# Fitting a nanobody to the helices of a hemerythrin

The site on this Comamonadaceae hemerythrin poses a problem of mixed chemistry. Leucines, prolines and alanines lie among charged and polar side chains, on a largely helical surface with an adjoining loop. A binder has to cover the greasy parts without stranding polar groups away from water. The structures and binding outcomes here are all predicted, not measured.

The target: MAHQSLQIIRDEHKTLAAMLRALGRMIDRGPGDEPERYFDVMRATLFYIDEFPERQHHPKESLLLFPQLLRVAPQCQEVLQRLEKDHAGSERAVRELQHLLLGWELVGDSRRQTFEDAARHYLDLYLRHMQLEDAEVLPLAEQVLSDADWRALDAAFATNCDPLSGKYPRDPVYDRLFTRIARDAASH

The starting nanobody: QVQLVEYGGGSVQAGGYLRLSCVASGSTVSNLFMGWYRQAPGKERELVASILLDGTTFYADSVKGRFTISRDNAKNTVYLQMNSLKPEDTAVYYCAALSGDPSVRFYWGQGTQVTVSS

Numbering runs sequentially along each chain, with no antibody scheme. Every substitution is in the nanobody, and each candidate is compared with the baseline, the best design so far.

## The CDR2 face and its neighbours

The first candidate combines F58Y in CDR2 with L98A and R105Y in CDR3, and is expected to be a much weaker binder. In the baseline, F58 lies against target P67, L70, L80, Q81 and E84, L98 covers target K60, and R105 only grazes target N160. Adding a hydroxyl to a packed ring or trimming the leucine could be costly, but the candidate has no reliable pose to inspect.

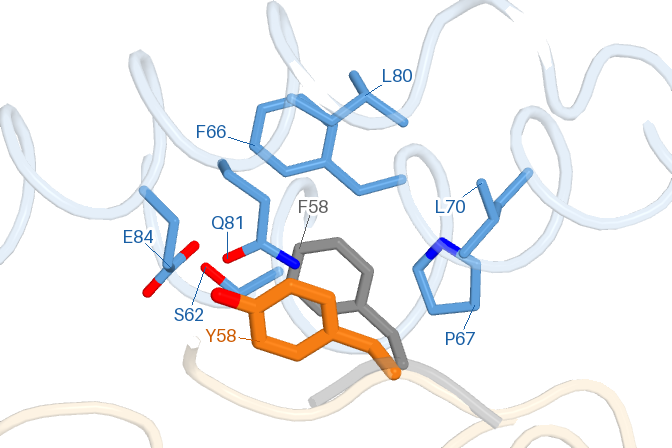
F58Y overlaid on the baseline pose near target P67, L70 and L80, with the old side chain gray, the new one orange and target residues blue. Only one of the repeated predictions is pictured each time, with dashes for its possible hydrogen bonds; the text counts only contacts that most of the models share.

With L52R alone, the modelled interaction gets much weaker. The CDR2 leucine rests on target L64, P67 and Q68. Arginine cannot be placed with confidence, and I infer that this largely nonpolar spot suits leucine's shape and greasiness better than a long, charged chain.

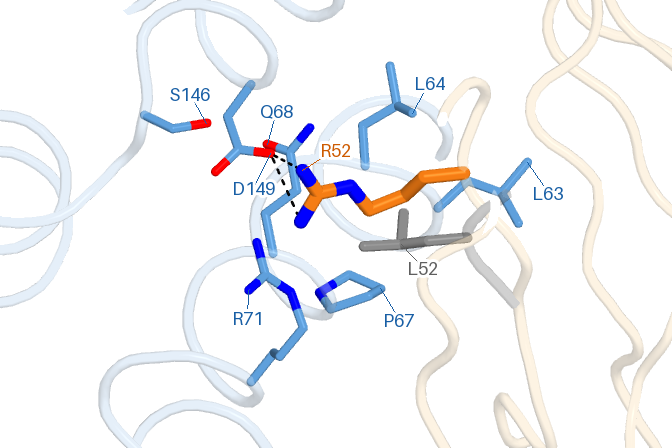
L52R beside target L64, P67, Q68 and R71.

Combining L52F, Y59F and S99H is expected to give a much weaker binder, with no settled pose. Y59 hydrogen-bonds to target Q81 through its backbone, which phenylalanine retains, and S99 has no lasting contact. That makes the bulkier ring at 52 a suspect, though an unproven one.

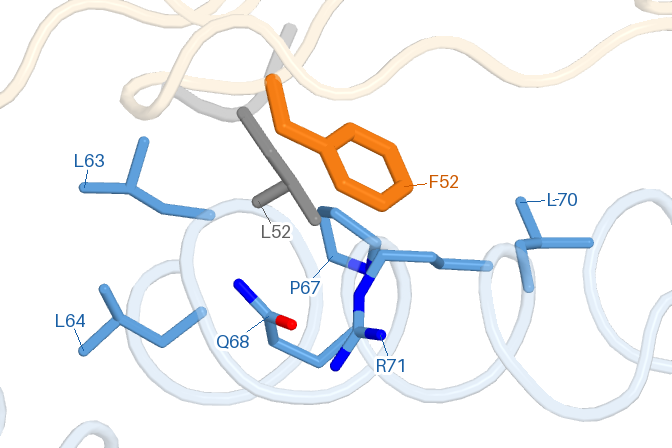
L52F among target L63, L64, P67 and Q68.

L52M with Y59S makes the modelled interaction much weaker, leaving the docking uncertain. Methionine is hydrophobic but lacks leucine's branched shape, while serine removes a ring that may support CDR2. Either could matter.

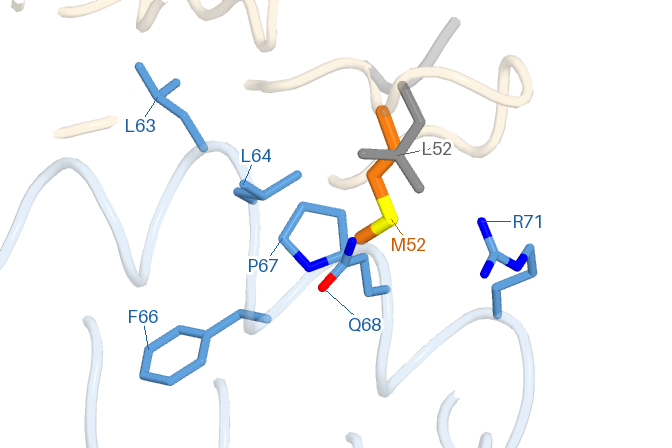
L52M overlaid on the baseline pose near target L64, P67 and Q68.

The candidate carrying F58H and L98E is expected to be a weaker binder. Both substitutions make a hydrophobic contact polar. Glutamate might in principle pair with target K60, but no dependable pose emerges to support that.

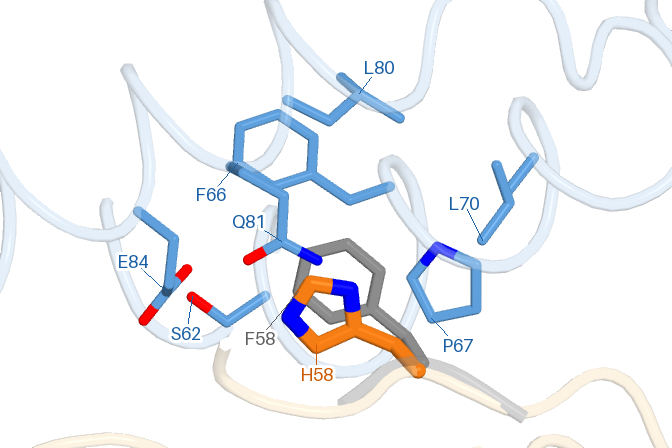
F58H overlaid on the baseline pose near target P67, L80 and E84.

When D54G, L98Y and F106Y come together, the modelled interaction gets much weaker. Glycine gives up the salt bridge from D54 to target R71. The tyrosines enlarge the CDR3 residues lying on target K60 and on target P59 and L63. With no credible complex, their effects cannot be separated.

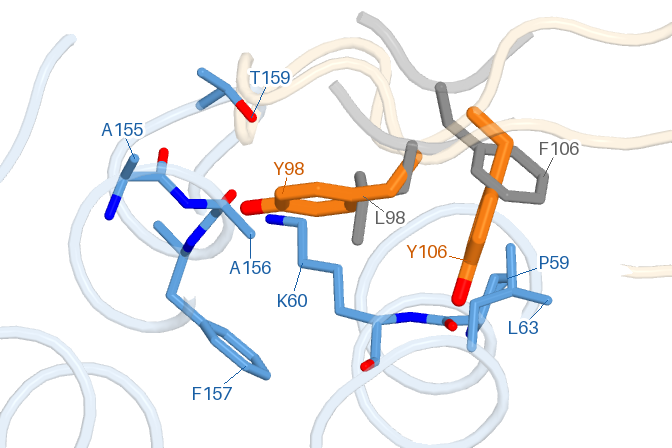
L98Y and F106Y overlaid on the baseline pose near target P59, K60 and L63.

Next come G35N, L52V and S99G, which are expected to make a weaker binder. Asparagine adds bulk where G35 just brushes target L63, valine shortens the reach toward target L64 and P67, and glycine may loosen CDR3. The pose is again unresolved, and the starting design remains the baseline.

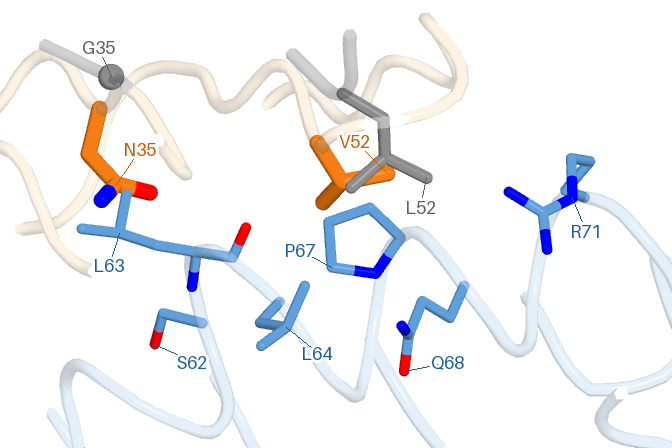
L52V and G35N overlaid on the baseline pose near target L63, L64 and P67.

## CDR1 beside target L64

With F33Y alone, the modelled interaction gets stronger. Phenylalanine packs against target L64 and A152, whereas tyrosine keeps only L64. Elsewhere, the backbone of binder G42 gains a hydrogen bond to target R92, binder R45 approaches the like-charged target R95, and F58 loses touch with target Q81. These shifts do not clearly explain the gain. Y33 joins the baseline.

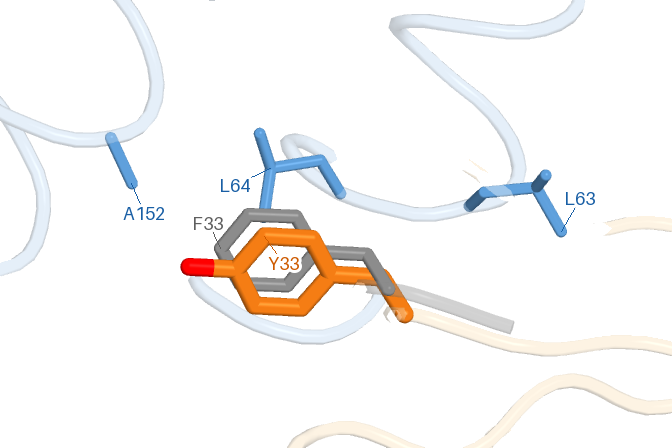
F33Y with target L63, L64 and A152.

## CDR3 and the surrounding interface

V104T, R105K and F106R together are expected to yield a weaker binder. In the baseline, V104 sits on target A155, A156 and T159, while R105 makes no stable contact. Arginine at 106 replaces the ring covering target P59 and L63 with a charged chain, a plausible penalty that the uncertain pose cannot confirm.

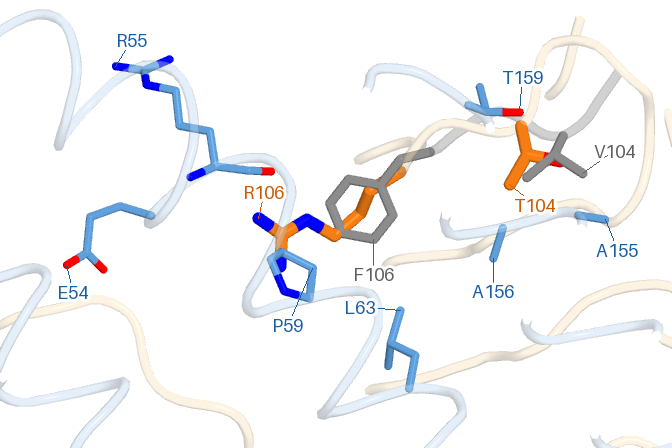
V104T and F106R overlaid on the baseline pose near target P59, L63 and A156.

Pairing G100T with V104T makes the modelled interaction stronger. Neither threonine holds a persistent target contact, and the valine's packing is gone, so the contacts offer no explanation. A change in the loop's preferred shape is possible. Both substitutions carry forward.

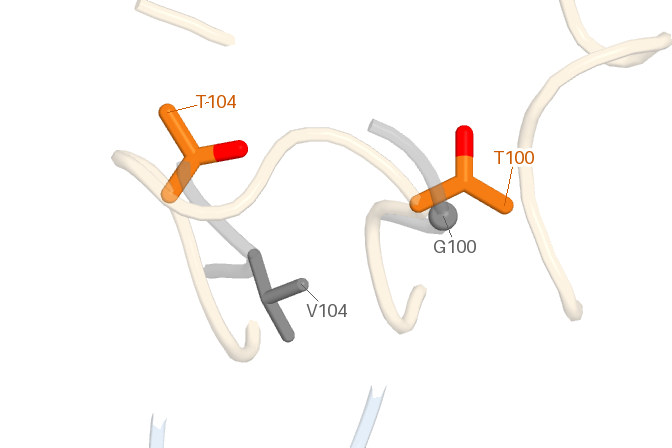
V104T and G100T, with the old binder overlaid on the new pose and no target residue close enough to draw.

G35N and F58H, now paired, are expected to produce a much weaker binder with no trustworthy pose. Asparagine may crowd target L63, and histidine is a smaller, more polar cover for target P67, L70 and L80. Both have appeared in weaker candidates before, but neither is tested alone.

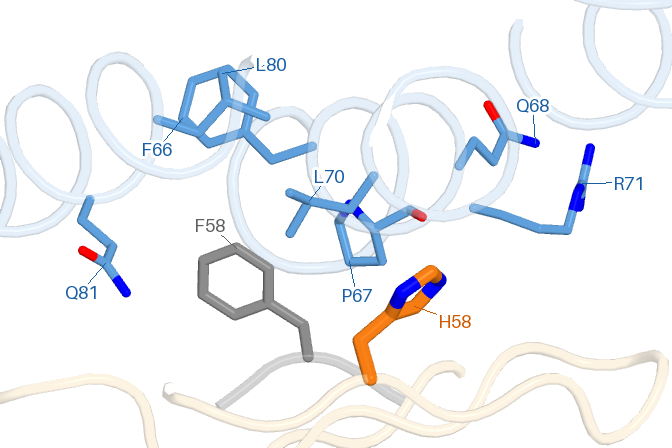
F58H near target P67, L70 and L80.

With T56G, S103G and F106Y, the modelled interaction gets much stronger. Where F106 lay on target P59 and L63, Y106 hydrogen-bonds to the backbone of target Q56 and packs against P59, K60, C161, D162 and P163. Tyrosine suits such a place, offering both a flat ring and a polar tip. G56 gives up threonine's contact with target R71 and merely skims P67, while position 103 stays out of contact.

Framework E44 gains a hydrogen bond to the backbone of target R92 but also meets the like-charged E91. Binder F58 leaves target L70, and binder D61 loses hydrogen bonds to target Q77 and Q81. Y106 is the tempting explanation, yet it also appeared in a much weaker candidate, and the glycines may help it settle. All three enter the baseline.

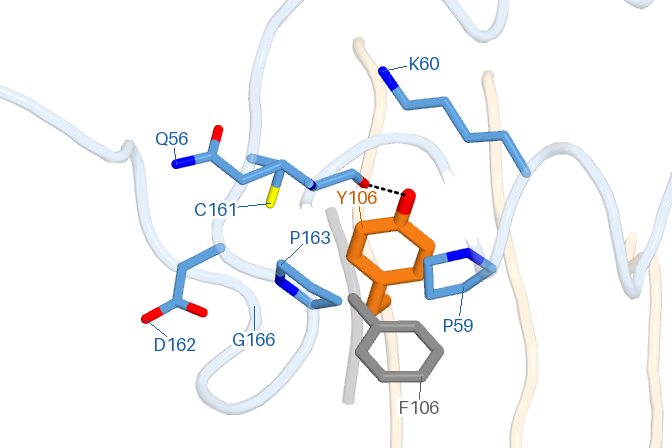
F106Y among target Q56, P59, K60 and C161 to P163.

T100H is expected to be a weaker binder. In the current baseline, T100 has come to rest on target A155 and A156. Histidine touches A152 instead, suggesting that its ring fits the alanine patch less well. Binder D61 regains its backbone bond to target Q81, but E44 and D54 lose packing against target E91 and R71, respectively.

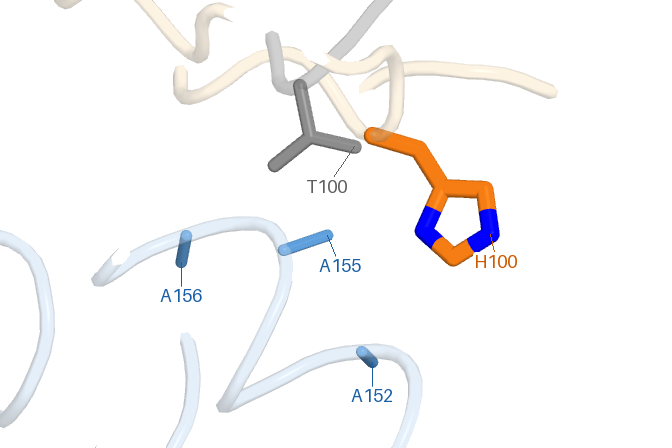
T100H near target A152, A155 and A156.

After T104S, the modelled interaction is essentially unchanged. T104 now hydrogen-bonds to the backbone of target A155 and A156. Serine keeps the bond to A156 and packs there, although T100 slips off A155. The hydroxyl seems sufficient without the methyl, and the baseline keeps threonine.

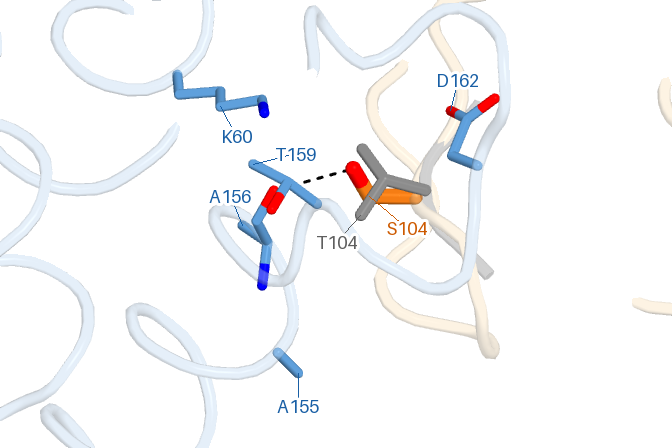
T104S beside target A155, A156 and T159.

S50L with T104G is expected to give a much weaker binder, and its placement is unreliable. S50 in CDR2 hydrogen-bonds to the backbone of target S62 and lies against L63, so leucine removes a bond while adding bulk. Glycine strips the hydroxyl from 104 as well, and either loss could be responsible.

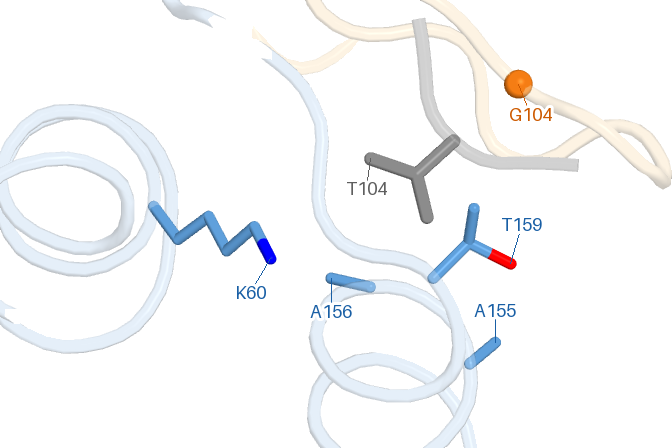
T104G overlaid on the baseline pose near target A155 and A156.

## The assembled interface

The best design carries F33Y, T56G, G100T, S103G, V104T and F106Y. It has a confidently modelled interface and is expected to be a much stronger binder than the start.

Its sequence: QVQLVEYGGGSVQAGGYLRLSCVASGSTVSNLYMGWYRQAPGKERELVASILLDGGTFYADSVKGRFTISRDNAKNTVYLQMNSLKPEDTAVYYCAALSTDPGTRYYWGQGTQVTVSS

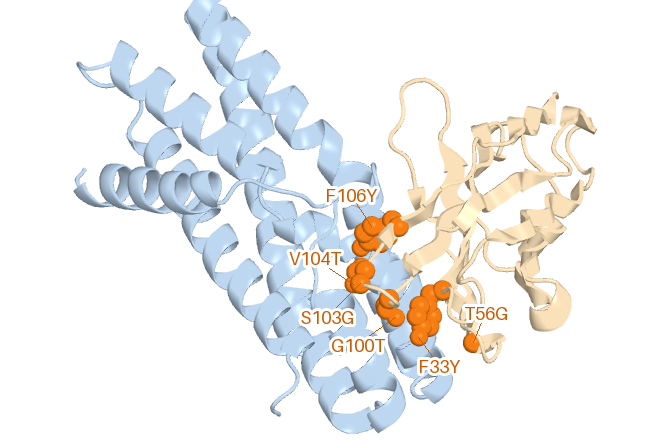
The final complex, target pale blue and binder pale orange, with side chains that differ from the start as orange spheres.

The predictions favor a hydrophobic centre, with binder L52 on target L64 and P67, F58 on target F66, P67 and L80, Y33 on target L64, and L98 against target K60. Around it, binder D54 and E44 form salt bridges with target R71 and R92, and the small S50 bonds to the backbone of target S62. In CDR3 they favor threonine at 100, threonine or serine at 104 beside the target's alanines, and, alongside glycines at 56 and 103, tyrosine at 106 reaching the backbone of target Q56.

The clearest things to avoid are arginine at 52 and histidine at 100. Other replacements at 52, more polar rings at 58, and changes at 35, 50, 54, 59 or 98 also accompany weaker predicted binding, though only ever in combination.